Designing a minibinder for a Wzt C-terminal domain

The starting design is a 75-residue minibinder that lays its first strand alongside a strand of its target, a bacterial Wzt C-terminal domain-containing protein.

Target sequence: MNIQVAVVCDAAADYSGKLNILGAFDTIFASSFPATHPQCAVALRLVFQRIEEGSHKLRMNFVDADGRFVMPSIDIPVDVVFPNDASDLVRNFIFNIQQLKFDSPGQYAIDIALDGRHEASILLRVQQQSGPRILPS

Starting binder: RDALGPYLVVFVYDPEDDQVYVFIFDSDGKEVEGAREVKVSLKREDGELTVHLVARFEDDGIDYEPSLKIIFVLR

Predicted structure:
Amino acid sequence: MNIQVAVVCDAAADYSGKLNILGAFDTIFASSFPATHPQCAVALRLVFQRIEEGSHKLRMNFVDADGRFVMPSIDIPVDVVFPNDASDLVRNFIFNIQQLKFDSPGQYAIDIALDGRHEASILLRVQQQSGPRILPS
Amino acid sequence: RDALGPYLVVFVYDPEDDQVYVFIFDSDGKEVEGAREVKVSLKREDGELTVHLVARFEDDGIDYEPSLKIIFVLR
Repeated sequence: MNIQVAVVCDAAADYSGKLNILGAFDTIFASSFPATHPQCAVALRLVFQRIEEGSHKLRMNFVDADGRFVMPSIDIPVDVVFPNDASDLVRNFIFNIQQLKFDSPGQYAIDIALDGRHEASILLRVQQQSGPRILPS
Repeated sequence: RDALGPYLVVFVYDPEDDQVYVFIFDSDGKEVEGAREVKVSLKREDGELTVHLVARFEDDGIDYEPSLKIIFVLR
């Protein structure tokens, strides 16, 4: 299996097998911690080979720089069935995460695994920022 | 009434199988158990793609309805 797309973004949608990605990003800013991020998405485009037809488990882990979980692991079943004689099959997945909480600024990673095998890591920075501009007053 | 409360909510959409999985965790990271309803609506009209995901669950006698609605403007 090969990951063709793995991003964190504001929103994503599949239309007729086309993955639409709005606002792919690598950094979240917050003025104070713990911080709650209202909504984001992880968009995945996986390419399976015919020999991989069958049942799989897709896992998303969200970890801090120490490898501690930011949220519980998300596991879903993936059943790969080739509808024709094609050698490759594309599967899109969208993880919409609401009220994601960060206890501190730092480097984070979103790790994608299939059947326990690590396939991709999406790097995410969470930075403290008191605001885009501070004026004297 | 209470859209999200203190809960972490994850919608996983698998378009090929037309499946939505919903994971709901409380502030301690414990998964909320019990029956829940999930609705998915995809609509394409007039150069727009609308995605609407809605879930319902109950915890401690309170009903919650987390939702997500996204509109993409297409060319």

All structures are computed, and every effect on binding is a judgement drawn from a modelled interface rather than a measurement.

Binder V9, F11 and Y13 form backbone hydrogen bonds with target Q98, N96 and I94. On one side, the binder's second strand covers target P72, I74, I76 and P77. On the other, its sixth strand reaches target A11, A12, A13, N20 and L22. Each round makes replacements in the template, the best binder so far.

Round 1. Do P6D, L8I and L68K favour or disfavour predicted binding? They strongly disfavour it. Binder L8, on the first strand, rests against target M71, but isoleucine only grazes target Q98, Q99 and K101. On the sixth strand, lysine loses binder L68's packing against target Q39 and N96, while loop residue D6 finds no steady partner. The lost leucine packing may explain the drop.

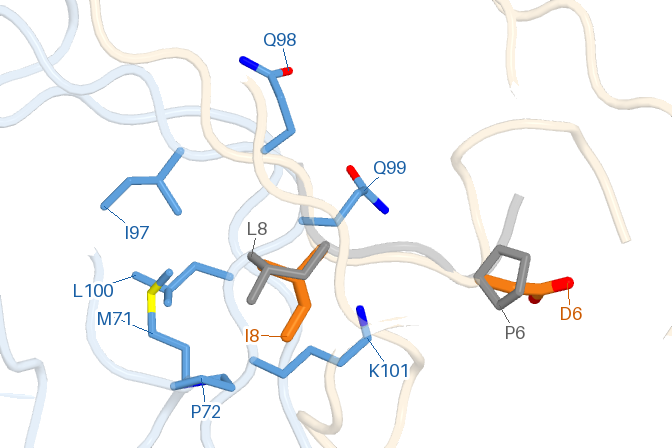
L8I and P6D near target M71, Q99 and K101, with old side chains gray, new ones orange and target residues blue. Each close-up shows one of several predicted models, with close polar atoms joined by dashes; the text goes by what most predictions agree on, which may be fewer bonds.

Round 2. True or false: with Y21H and F72Q, predicted binding falls below the template's. True, and by a wide margin. Binder Y21 covers target I76 and P77, and binder F72 covers the patch around target A12 and L22. Neither smaller, more polar substitute holds a contact, and the pose shifts. These greasy surfaces probably need larger rings.

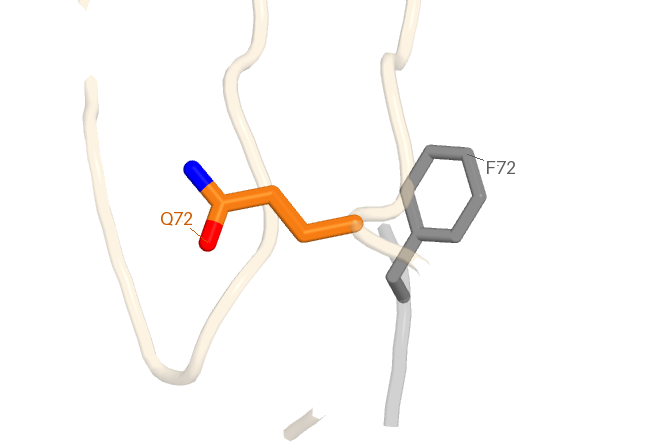
F72Q, with the old binder laid onto the new pose and no target residue close enough to draw.

Round 3. If we make F11Y and I70V, do we lose predicted affinity? Yes, a great deal. Binder F11 pairs with target N96 and binder I70 touches target A11, but the variant has no reliable placement. Valine shortens a hydrophobic side chain and tyrosine adds a hydroxyl, though no contacts can show which matters.

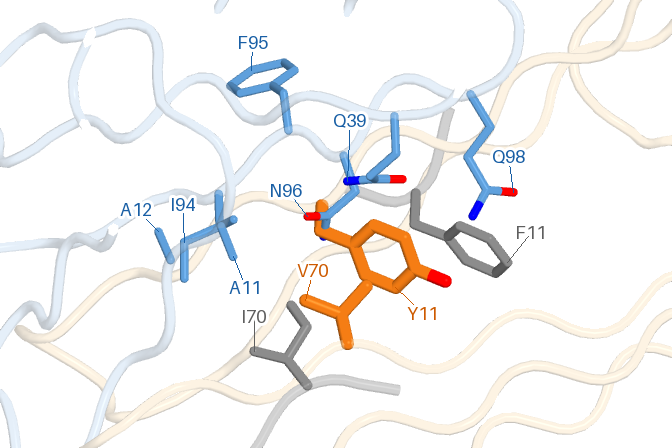
F11Y and I70V laid onto the earlier pose, near target A11, N96 and Q98.

Round 4. Would R44L and F72I make modelled binding worse or better? Much worse. The binder adopts a different pose, with third-strand position 44 leaving target Y15 for target M71, Q98 and L100. Binder I72 keeps none of phenylalanine's contacts, suggesting that hydrophobicity alone is not enough there.

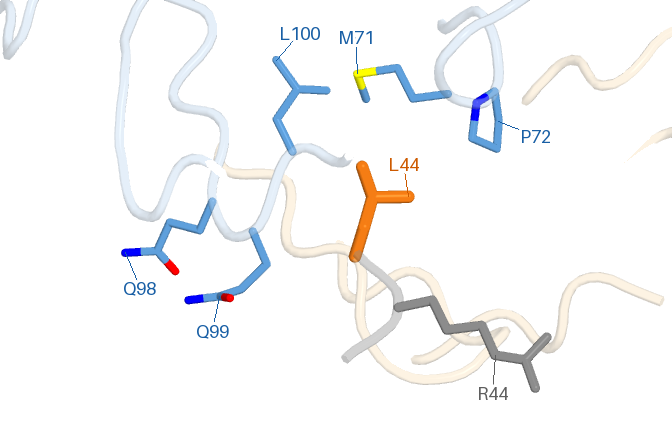
R44L near target M71, Q98 and L100, with the old binder laid onto the new pose.

Round 5. Do E16D, F23W and L49F improve or worsen predicted binding? They worsen it greatly. Binder loop residue D16 gains a salt bridge to target R91, and W23 adds target D75 to the I74 and I76 contacts. However, fourth-strand F49 loses target Y15, and backbone bonds from binder positions 5, 7 and 67 disappear. The bulkier rings may disturb the fit.

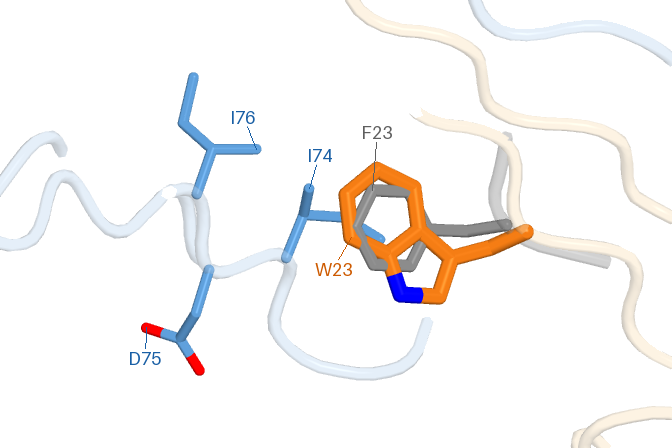
F23W beside target I74, D75 and I76.

Round 6. Which way do F11N and L42K shift expected affinity? Downward. Binder N11 keeps the backbone pairing with target N96 and adds a hydrogen bond and packing there. Position 42 barely reaches target D14 with either side chain. The contacts do not explain the decline.

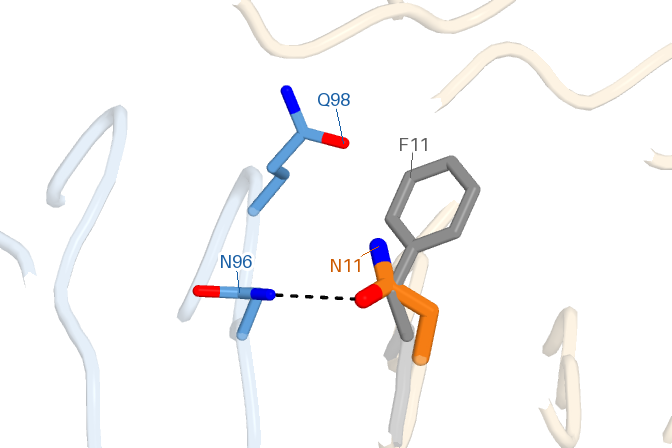
F11N beside target N96 and Q98.

Round 7. Do V9I, Y13I and D17E favour or disfavour modelled binding? They favour it, and all three enter the template. Binder I9 and I13 keep their backbone bonds, I9 adds packing against target Q98, and binder L8 now reaches target L100. Binder E17 gives up the salt bridge to target R91. Isoleucine suits strands and may firm up the paired edge, but no single replacement can take the credit.

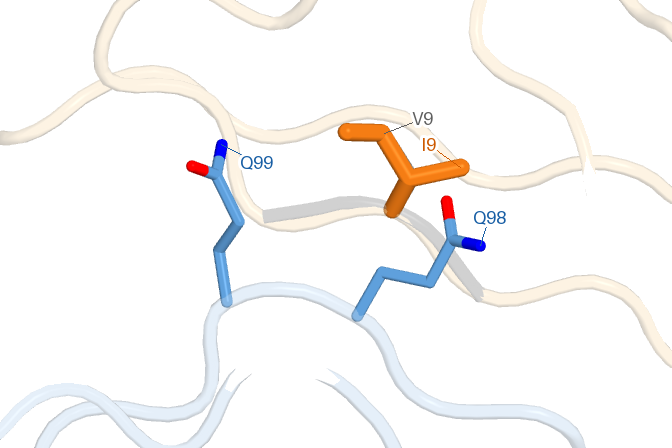
V9I beside target Q98 and Q99.

Round 8. True or false: with G29N, R44E and I70Q, the binder is predicted to hold less well than the template. True, far less well. Binder loop residue N29 settles against target P72, but E44 loses target Y15 and Q70 leaves target A11. Binder L49, S67 and L68 also lose contacts. Polar substitutes probably suit this flank poorly.

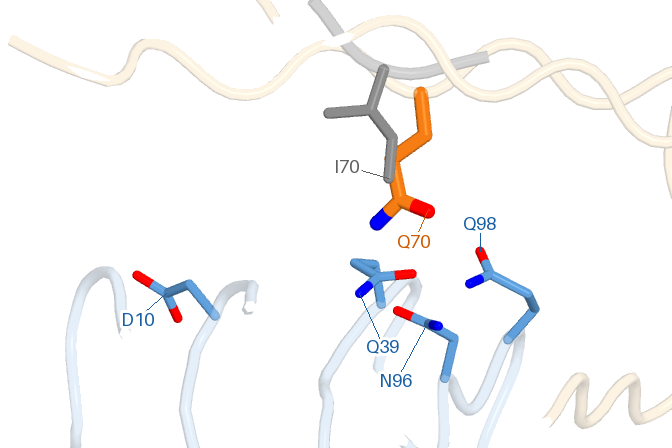
I70Q near target D10, Q39 and N96, with the old binder laid onto the new pose.

Round 9. If we make I70Q and L74I, do we lose computed affinity? Yes, it falls sharply. Binder Q70 trades packing on target A11 for a hydrogen bond to target N96, and position 74 loses its faint touch on target N20. With I70Q in two weaker variants, the target's alanine seems to prefer a nonpolar neighbour.

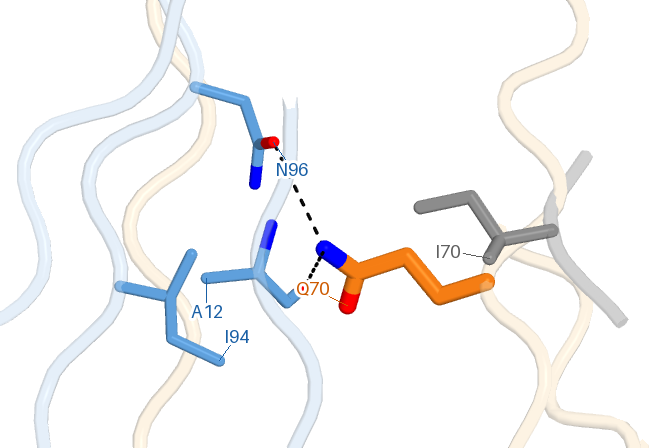
I70Q near target A12, I94 and N96, with the old binder laid onto the new pose.

Round 10. Would F11Y, P15A and E16A make predicted binding worse or better? Neither, so the template stays. Binder Y11 adds packing on target N96 and Q98 and a hydrogen bond to the latter. In the loop, binder A15 gains a backbone bond to target N92, and A16 still touches target R91. Tyrosine is tolerated here, which casts suspicion on I70V in round 3.

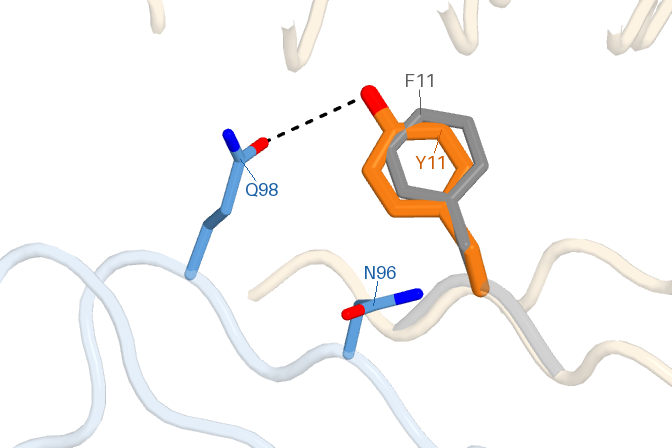
F11Y beside target N96 and Q98.

Round 11. Do L49V, L68H and F72V improve or worsen modelled binding? They worsen it severely. The original binder side chains cover target A13 and Y15, Q39 and N96, and the patch around A12, respectively. None of the substitutes keeps a steady contact, and binder I70 loses target A11 too. The valines are probably too short, and histidine too polar.

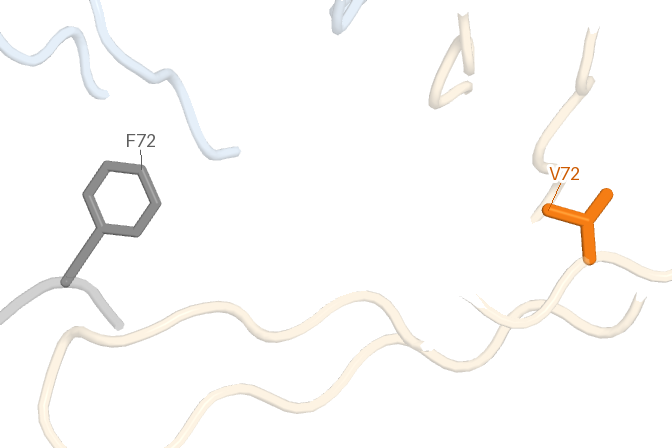
F72V, with the old binder laid onto the new pose and no target residue close enough to draw.

Round 12. Which way do E16Q and R44L move predicted affinity? Neither way appreciably, and the template is unchanged. Binder Q16 still rests on target R91, and L44 on target Y15. Neither charge appears necessary, which makes F72I the likelier cause of the drop in round 4.

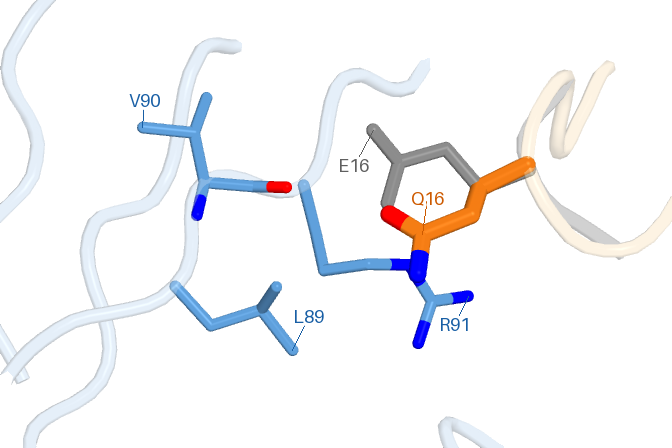
E16Q near target L89, V90 and R91.

Round 13. Do L4S and G29Y favour or disfavour computed binding? They heavily disfavour it. Binder Y29 turns a faint touch on target P72 into packing along target V70 to P72 and a bond to the target K101 backbone. Yet binder positions 4, 5 and 7 all release target Q99, and binder L8 leaves target M71. The new ring may crowd this end of the interface.

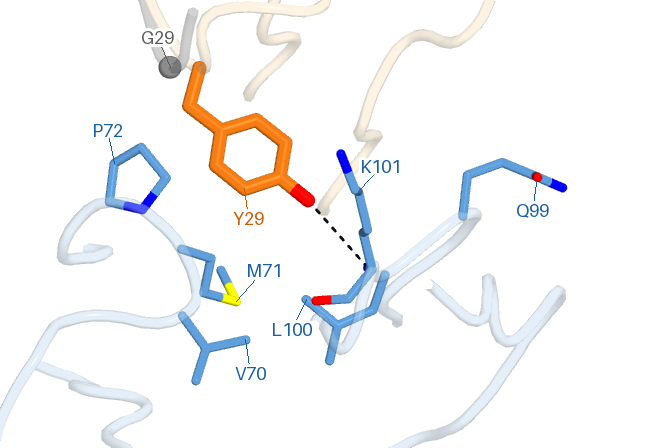
G29Y near target V70, M71, P72 and K101.

Round 14. True or false: with F23M and L49Q, modelled binding is weaker than the template's. True, much weaker. Binder M23 keeps target I74 but loses target I76, Q49 loses target A13 and Y15, and the pose shifts. Hydrophobic cover thins on both sides of the paired strand, a plausible cause.

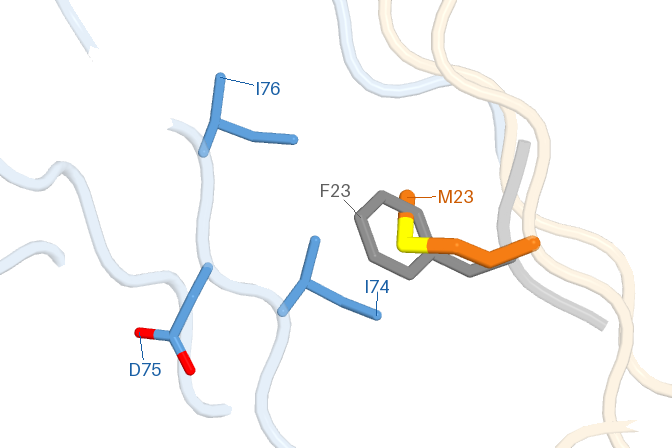
F23M beside target I74, D75 and I76.

Round 15. If we make Y7F, F11Y and S67I, do we lose expected affinity? Yes, it drops steeply. Binder F7 and Y11 retain their backbone bonds to target Q99 and N96. Binder I67 loses serine's backbone bond to target Q98, and binder R44 and L49 leave target Y15. Given round 10, a bulky side chain unsettling the sixth strand is the likelier explanation.

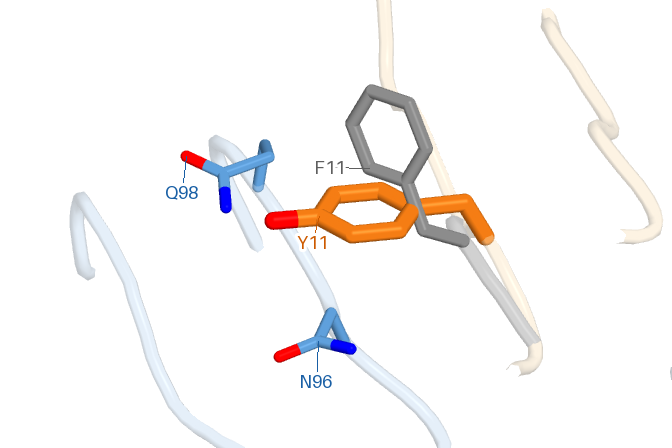
F11Y beside target N96 and Q98.

Round 16. Would L8F, E16D and R44K make computed binding worse or better? Worse. Binder D16 again forms a salt bridge with target R91, and K44 stays on target Y15. Binder F8 keeps target M71 but swaps target L100 for Q99, as binder G5 and Y7 lose their bonds to that glutamine. The ring may fit less snugly than leucine.

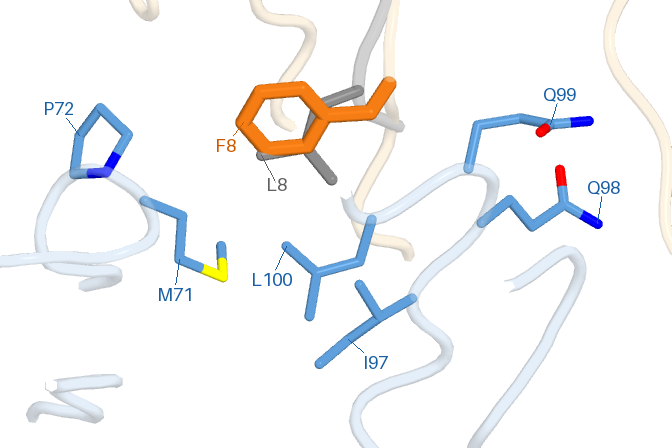
L8F near target M71, Q99 and L100.

Round 17. Do I9F and F72Y improve or worsen predicted binding? They worsen it markedly. Binder F9 keeps isoleucine's contacts with target Q98. Binder Y72 stays on the three target alanines and bonds to the target A12 backbone, but loses target N20 and L22. Its hydroxyl may keep the ring from seating fully.

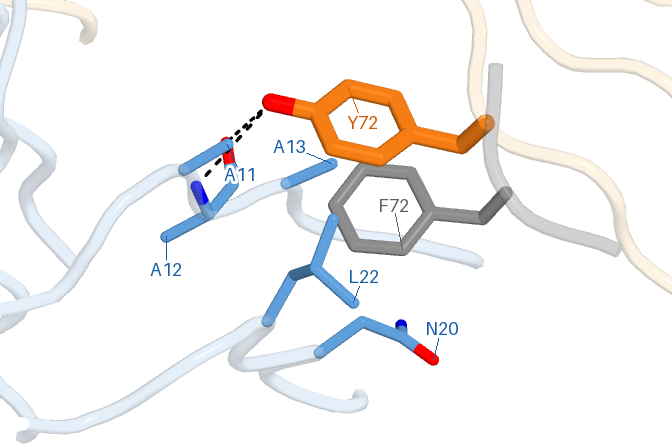
F72Y beside target A11, A12, A13, N20 and L22.

Round 18. Which way do R1S and G5E shift modelled affinity? Upward, and both join the template. Binder position 1 has no steady contact before or after. Binder E5 exchanges glycine's backbone bond to target Q99 for a hydrogen bond to target T36 and a backbone bond to target K101, while binder L4 and Y7 release target Q99. This new anchorage probably drives the gain, although G5E is never tried alone.

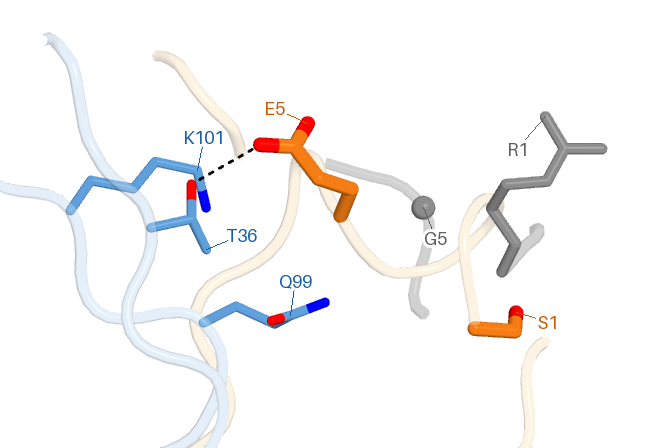
G5E and R1S near target T36, Q99 and K101, with the old binder laid onto the new pose.

The best design carries R1S, G5E, V9I, Y13I and D17E. It has a confidently modelled interface and is predicted to bind far better than the start.

Final binder: SDALEPYLIVFVIDPEEDQVYVFIFDSDGKEVEGAREVKVSLKREDGELTVHLVARFEDDGIDYEPSLKIIFVLR

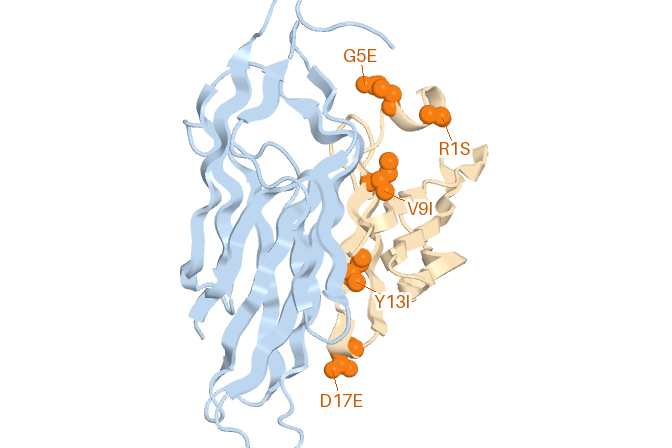
The final complex, with the target pale blue, the binder pale orange and side chains that differ from the start as orange spheres.

For this target, the predictions favour a binder strand paired through positions 9, 11 and 13 with target Q98, N96 and I94, with isoleucine at 9 and 13 and an aromatic at 11. Glutamate at binder position 5 appears to secure one end, and binder D14 forms a salt bridge with target R91 at the other.

They also favour closely fitted hydrophobic cover on both flanks. Binder L8 meets target M71 and L100, while binder V10, V12, Y21, F23 and F25 cover the stretch from target P72 to P77. Opposite them, binder L49, L68, I70 and F72 cover target Y15, Q39 and the alanine patch, with phenylalanine at 72 outdoing every alternative tried.

Binder positions 16 and 44 allow some variety. Although replacements always come in groups, the predictions argue against resizing the flanking hydrophobic residues or making them polar, and against adding bulk at binder positions 29 and 67. An extra hydrogen bond or salt bridge seldom appears to repay lost packing.